# Mutating a minibinder against 3-demethylubiquinone-9 3-methyltransferase

The starting design was an 81-residue helical minibinder that laid its second and third helices against 3-demethylubiquinone-9 3-methyltransferase from Pseudomonadota. All structures and binding effects described here were computed rather than measured.

Target sequence: MKLNPYLNFDGNSEEAFTFYAQVLGGKLELMRFADSPEANNFPEEIHRRVMHVSLTSGDMVLMASDTFPGEPYEGVKGCSICLQVGNVPEAERLFSELSAGGQVVMPLQQTFWATRFAVLTDKFGISWLINCEVDSQTG

Starting binder sequence: SYYMRKYAAELRGMTPEERKYFEKYVAAAEVIEPVIARLEKEYAAKGGNDARIEWLLMGYRHNAASLLSILEQMAEKVRAR

Predicted structure:
Amino acid sequence: MKLNPYLNFDGNSEEAFTFYAQVLGGKLELMRFADSPEANNFPEEIHRRVMHVSLTSGDMVLMASDTFPGEPYEGVKGCSICLQVGNVPEAERLFSELSAGGQVVMPLQQTFWATRFAVLTDKFGISWLINCEVDSQTG
Amino acid sequence: SYYMRKYAAELRGMTPEERKYFEKYVAAAEVIEPVIARLEKEYAAKGGNDARIEWLLMGYRHNAASLLSILEQMAEKVRAR
Repeated sequence: MKLNPYLNFDGNSEEAFTFYAQVLGGKLELMRFADSPEANNFPEEIHRRVMHVSLTSGDMVLMASDTFPGEPYEGVKGCSICLQVGNVPEAERLFSELSAGGQVVMPLQQTFWATRFAVLTDKFGISWLINCEVDSQTG
Repeated sequence: SYYMRKYAAELRGMTPEERKYFEKYVAAAEVIEPVIARLEKEYAAKGGNDARIEWLLMGYRHNAASLLSILEQMAEKVRAR
């Protein structure tokens, strides 16, 4: 069994996933409607939209597509992606990079359960939790 | 088309702008459906074990599901008027 977040964006998923690849690392795979063998059968207005994109880094997999023209888009609500981070320097880097151009809901700080914890919305409207616990890697 | 017949009553209640988008979504779904069928055949022919076909099927299936959901949502909105 596999579990992957599948996100929707209002036409900017390529920009978002390029950013996530820079921040998180990994392999980016992307197909626009214009890249498909059926491109000529699709309306021109959707050609630049992303049909499917994935970012794979180790066991981490994120996926997305763009909404269709004219489709209402309300953003992502009631959902956050939690990054379980094994060291403080990495938590600080991820917080700084993911929050750039976005909004900080809870600044990266110590809590009673975590050495570092943050809540943020990035510049693409995706909610992230960063959770770094002492000795989370010692099993 | 199948979707135009399925939603014939609701189509009569749509504005010209709503019908324009509805027909575009139907057209896109009708492009995607035979692609999924072809890819499923190719996947089976490769013993159900091809990472590229799996990736493509995930994308096409998600888009088909999204389009069908949009069609039903538009129809329900018309029915609720």

Binder helix 2 lay over target E38, F42 and E45 and reached the target loop running from F68 to E71. Helix 3 crossed the target strands carrying M31, M51 and H52 before meeting the same loop. Each variant below was made from, and compared with, the parent sequence, meaning the best binder up to that point.

## Y60I

Binder Y60, in helix 3, hydrogen-bonded to target E38 and rested on target M51. The Y60I variant had far lower predicted affinity than the parent sequence. It could not be placed reliably on the target, so its contacts were unknown. A shorter, branched side chain may have filled the tyrosine's space poorly.

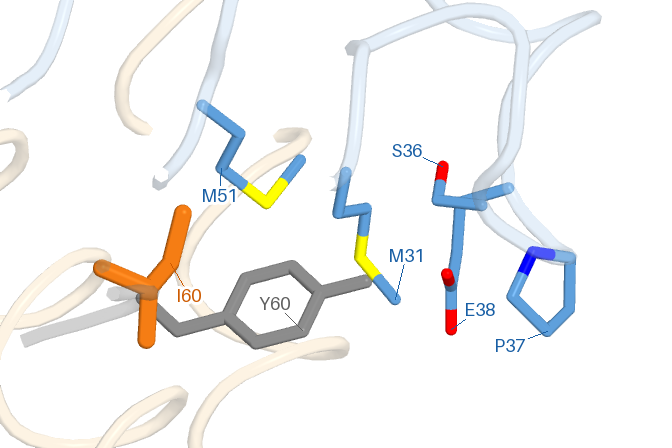
Y60I is shown with the old side chain gray, the new one orange and target residues, including M31, E38 and M51, blue. The close-ups each come from a single predicted structure, whose polar contacts are dashed; the discussion ignores those that don't recur across predictions.

## W55Y and H62T

In helix 3, binder W55 covered target E29, L30, M31 and H52 and hydrogen-bonded to target S54. Binder H62 touched target Y6 and hydrogen-bonded to target S65. With W55Y and H62T made, the binder was predicted to bind far worse.

T62 kept only target Y6. Y55 formed hydrogen bonds to the backbone of target E29 and L30 but lost M31 and S54. The new bonds apparently could not offset the losses at the mutated positions.

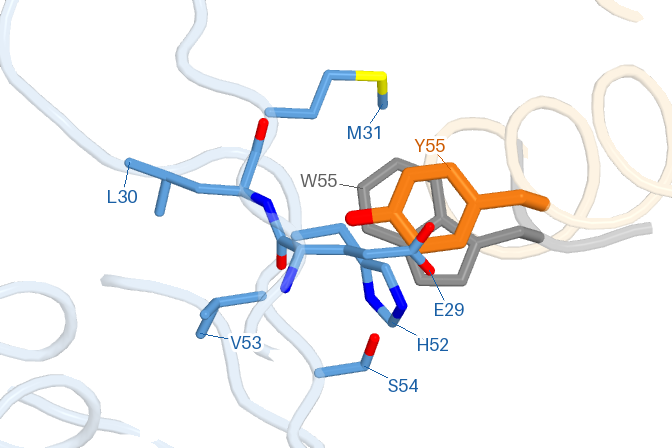
W55Y is shown beside target E29, L30, M31, H52 and S54.

## S66R

Binder S66, in helix 3, only grazed target F68. Swapped into the parent sequence, S66R boosted predicted binding and was carried forward. The arginine hydrogen-bonded to target N8 and formed a salt bridge with target E71, suggesting that its length and positive charge engaged partners beyond serine's reach.

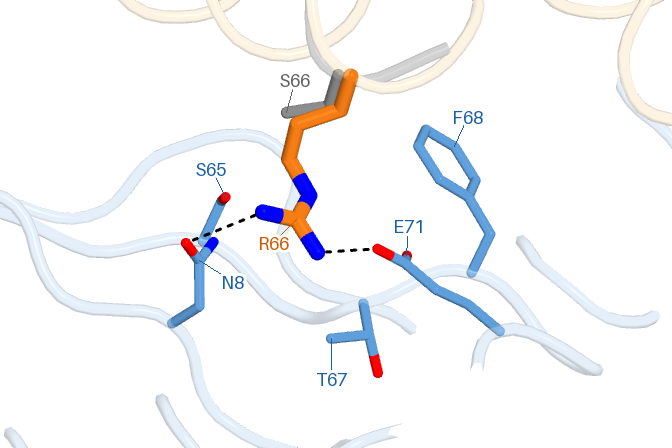
S66R is shown with target N8, F68 and E71.

## K24R and H62T

Binder K24, in helix 2, formed a salt bridge with target E45, while H62 met target Y6 and S65. Together, K24R and H62T left predicted affinity about as it was, and neither was kept.

R24 preserved the bridge, whereas T62 lost the bond to target S65. Tolerance of H62T here suggested that W55Y had driven the earlier decline.

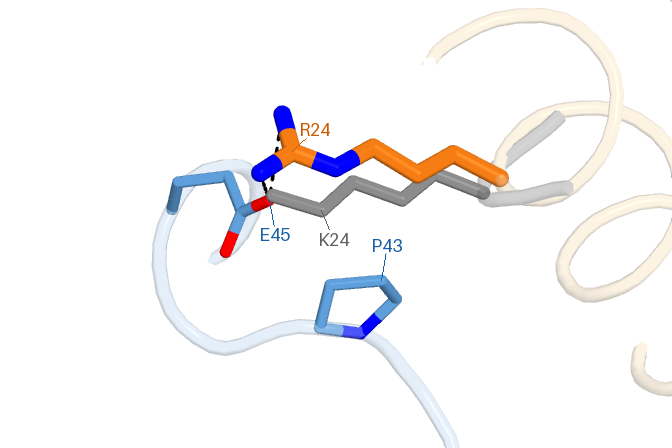
K24R is shown beside target P43 and E45.

## N63E

Binder N63, in helix 3, hydrogen-bonded to the backbone of target M51 and leaned on target F68. Predicted affinity was lower for the N63E variant. The glutamate touched target F33 and M51 without that bond, and binder Y25 lost its backbone bonds to target P69 and E71. Placing a charge among nonpolar side chains was probably costly.

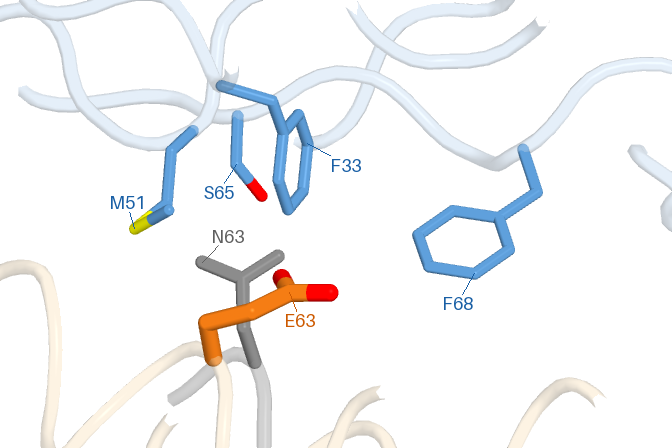
N63E is shown among target F33, M51 and F68.

## I32E and N63D

Binder I32, in helix 2, sat against target F42, and N63 met target M51 and F68. With I32E and N63D, the binder was expected to bind far worse.

E32 remained against target F42, and D63 lay among target F33, M51 and F68. Both carboxylates probably gave up water without finding a positive partner, though their separate costs were unresolved.

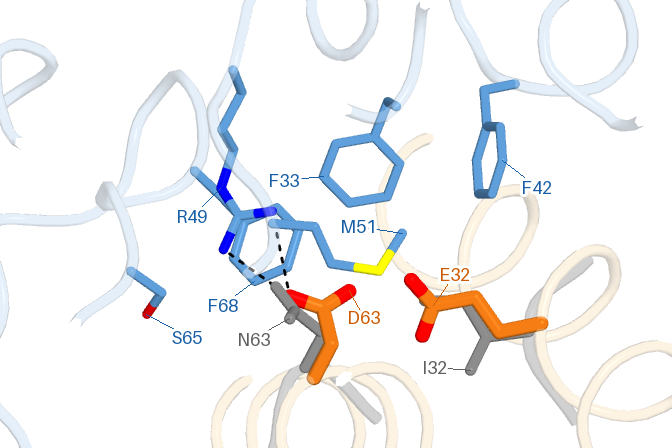
N63D and I32E are shown with target F33, F42, M51 and F68.

## R66Q and L67Q

Binder R66 engaged target N8 and E71, and its neighbor L67 rested on target F68. Introducing R66Q and L67Q severely impaired predicted binding. No dependable arrangement of the complex emerged. Removing both a positive charge and a hydrophobic side chain was a plausible cause.

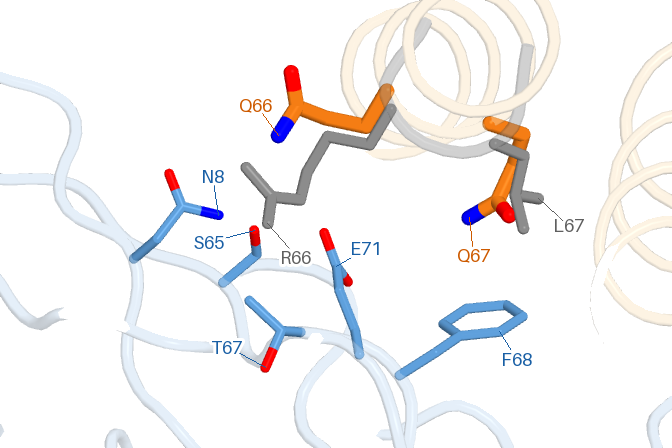
R66Q and L67Q are shown near target N8, F68 and E71.

## V31I and W55F

Binder V31, in helix 2, touched target N41 and F42, while W55 spanned the target strands. The combination of V31I and W55F weakened predicted affinity. I31 additionally reached target E38, but F55 lost target M31 and S54, making the smaller ring the likelier cause.

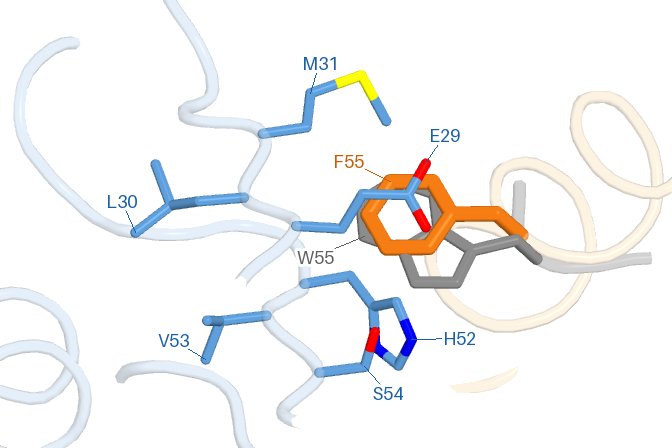
W55F is shown against target E29, L30, M31, H52 and S54.

## W55F

This variant changed only binder W55, the partner of target E29, L30, M31, H52 and S54. Its predicted affinity was lower than that of the parent sequence, so W55F alone sufficed for a decline. Target M31 and S54 again lost contact, probably because phenylalanine lacks both the breadth of the indole ring and its hydrogen-bond donor.

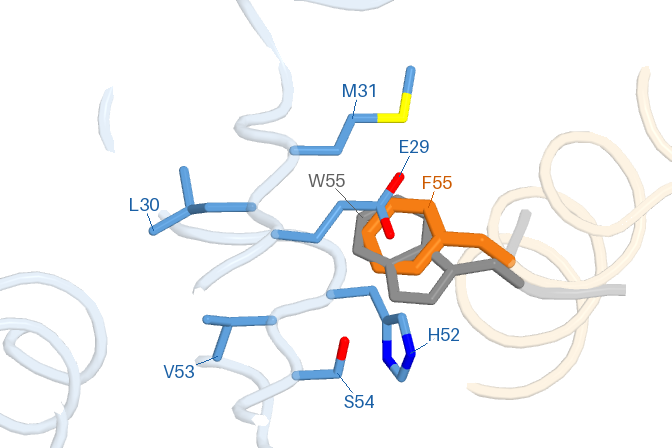
W55F is shown with target M31, H52 and S54.

## R66Y and L67F

Binder R66 bonded to target N8 and E71, and L67 touched target F68. With R66Y and L67F in place, the binder was predicted to bind far worse.

F67 stayed on target F68, but Y66 merely brushed target T67, and binder Y21 lost target P69 and G70. Both the missing salt bridge and crowding by the new rings may have contributed.

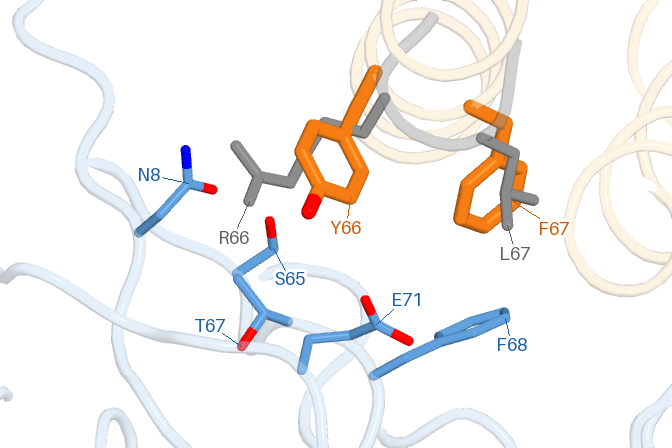
R66Y and L67F are shown with target N8, T67, F68 and E71.

## V35A and N63M

Binder V35, in helix 2, touched target E38, and N63 bonded to the target M51 backbone. Swapping in V35A and N63M did not appreciably alter predicted binding, and the parent sequence was retained.

A35 still met target E38, while M63 nestled among target F33, M51 and F68. Nonpolar packing may have compensated for the lost hydrogen bond, implying that charge had been the acidic replacements' main problem.

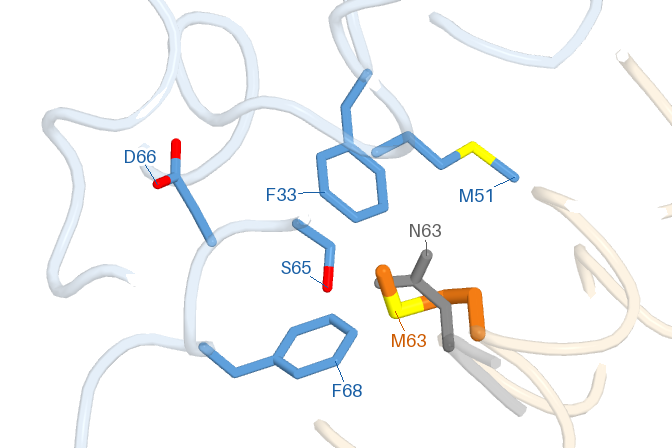
N63M is shown among target F33, M51 and F68.

## Y25W and V35I

In helix 2, binder Y25 lay on target F68 and hydrogen-bonded to the backbone of target P69 and E71, while V35 touched target E38. Y25W and V35I together improved predicted affinity, and both entered the parent sequence.

W25 covered target F68 and P69, I35 additionally reached target F42, and binder K24 gained target P43. Larger hydrophobic side chains probably fitted more closely, although neither mutation could be credited alone.

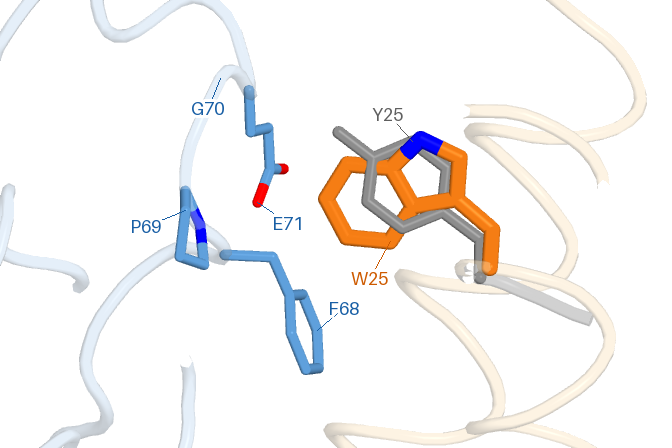
Y25W is shown along target F68, P69, G70 and E71.

## K24Y and Y60M

Binder K24 now touched target P43 and paired with target E45, while Y60 rested on target M51. The variant carrying K24Y and Y60M had far lower predicted affinity.

Y24 lay against target P43 and P69 without the salt bridge, and M60 kept target M51. Binder W55, however, lost target E29, L30 and M31, suggesting that the pair had shifted helix 3 on the strands.

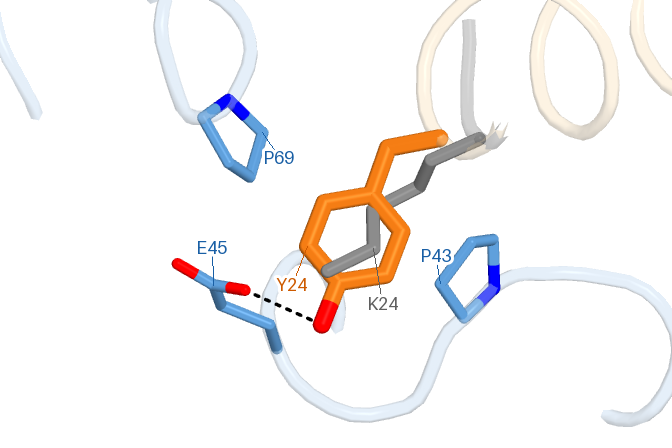
K24Y is shown with target P43, E45 and P69.

## Y60K and L67E

Binder Y60 and L67 lay against target M51 and F68, respectively. With Y60K and L67E, the binder was expected to bind far worse.

K60 left target M51 for M31, hydrogen-bonded to target S36 and formed a salt bridge with target E38. E67 stayed against target F68, and binder K24 lost its bridge. The new polar bonds probably could not repay the cost of putting charges on hydrophobic surfaces.

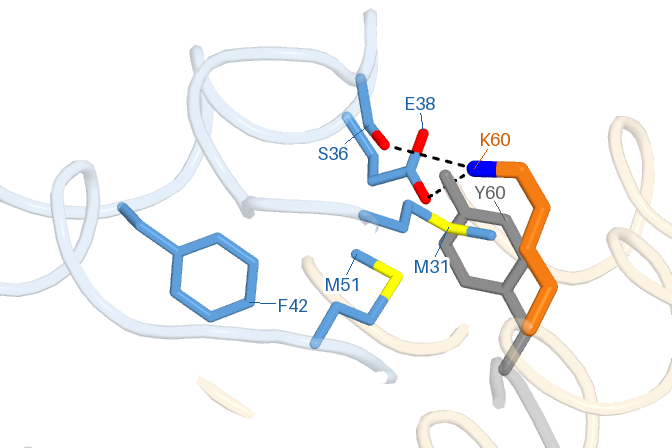
Y60K is shown with target M31, S36, E38 and M51.

## K24L and I70L

Binder K24 met target P43 and E45, and I70, in helix 3, touched target E71. Swapped into the parent sequence, K24L and I70L boosted predicted binding, and both were kept.

L24 gave up the salt bridge but contacted target P43, E45, I46 and P69, while L70 stayed on target E71. Broader hydrophobic packing at binder position 24 was a likely explanation, though neither mutation was tried alone.

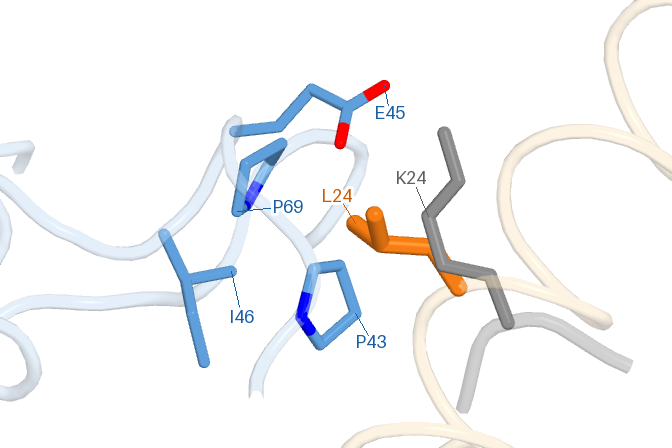
K24L is shown among target P43, E45, I46 and P69.

## L24M and M58Q

Binder L24 sat among target P43, E45, I46 and P69, and M58, in helix 3, touched target H52 and M63. L24M with M58Q left predicted affinity essentially unchanged, and the pair was not adopted.

M24 preserved leucine's contacts, as might be expected of another flexible, nonpolar residue. Q58 kept only target M63, suggesting that this position's contact with target H52 mattered little.

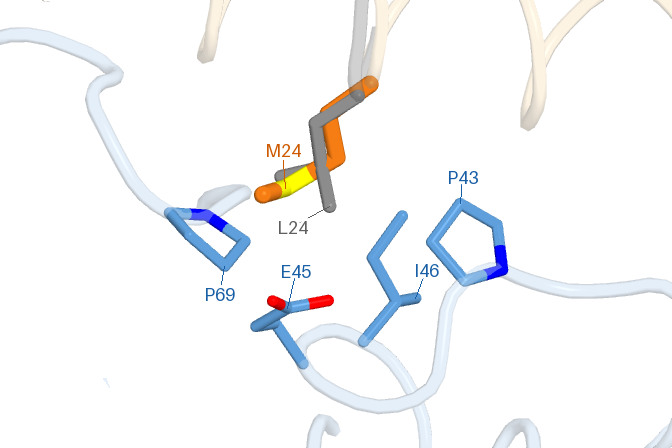
L24M is shown among target P43, E45, I46 and P69.

## A28G and N63G

Binder A28, in helix 2, lightly touched target F42, P43 and I46, while N63 engaged target M51 and F68. Predicted affinity was far lower for the variant with A28G and N63G.

Both glycines made only glancing contact, the bond to target M51 disappeared, and binder I35 lost target F42. Glycine's poor helix-forming tendency may have compounded these losses.

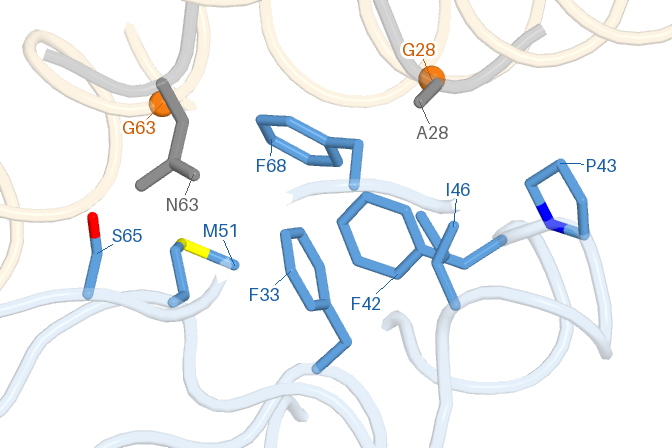
N63G and A28G are shown with target F42, P43, M51 and F68.

## Y21K

Binder Y21, in helix 2, rested on target P69 and G70. With Y21K, the binder was predicted to bind about equally well, and the parent sequence stood. The lysine touched only target G70, suggesting that an aromatic ring was dispensable here.

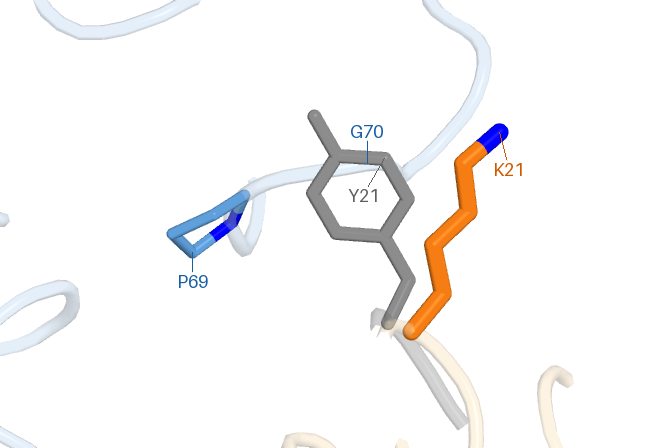
Y21K is shown beside target P69 and G70.

## The final design and the target's preferences

The best design carried K24L, Y25W, V35I, S66R and I70L. It was predicted to bind far better than the starting design, and its interface was modelled with confidence.

Final binder sequence: SYYMRKYAAELRGMTPEERKYFELWVAAAEVIEPIIARLEKEYAAKGGNDARIEWLLMGYRHNAARLLSLLEQMAEKVRAR

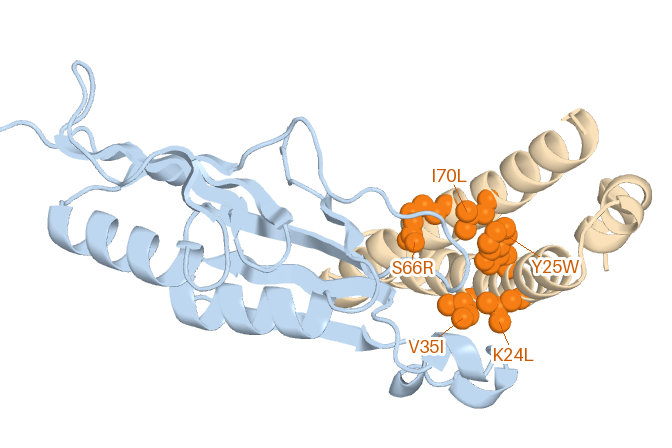
The final complex is shown with the target pale blue, the binder pale orange and the side chains that differ from the start as orange spheres.

On binder helix 3, the predictions favored tryptophan at 55 across the target strands, tyrosine at 60 against target M51, arginine at 66 to pair with target E71, and leucine at 67 on target F68. Binder position 63 suited an uncharged side chain, either hydrogen-bonding asparagine or nonpolar methionine.

On binder helix 2, they favored hydrophobic coverage: leucine or methionine at 24 between target P43 and P69, tryptophan at 25 on the target loop, and isoleucines at 32 and 35 against target F42. These preferences, like that at 67, came from paired mutations and were less certain. Binder positions 21, 58 and 62 appeared more tolerant.

The predictions argued against smaller rings at binder position 55, isoleucine at 60 and acidic residues at 63. Paired mutations also cautioned against charges at 32, 60 or 67, glycines at 28 and 63, and replacing R66 and L67 together.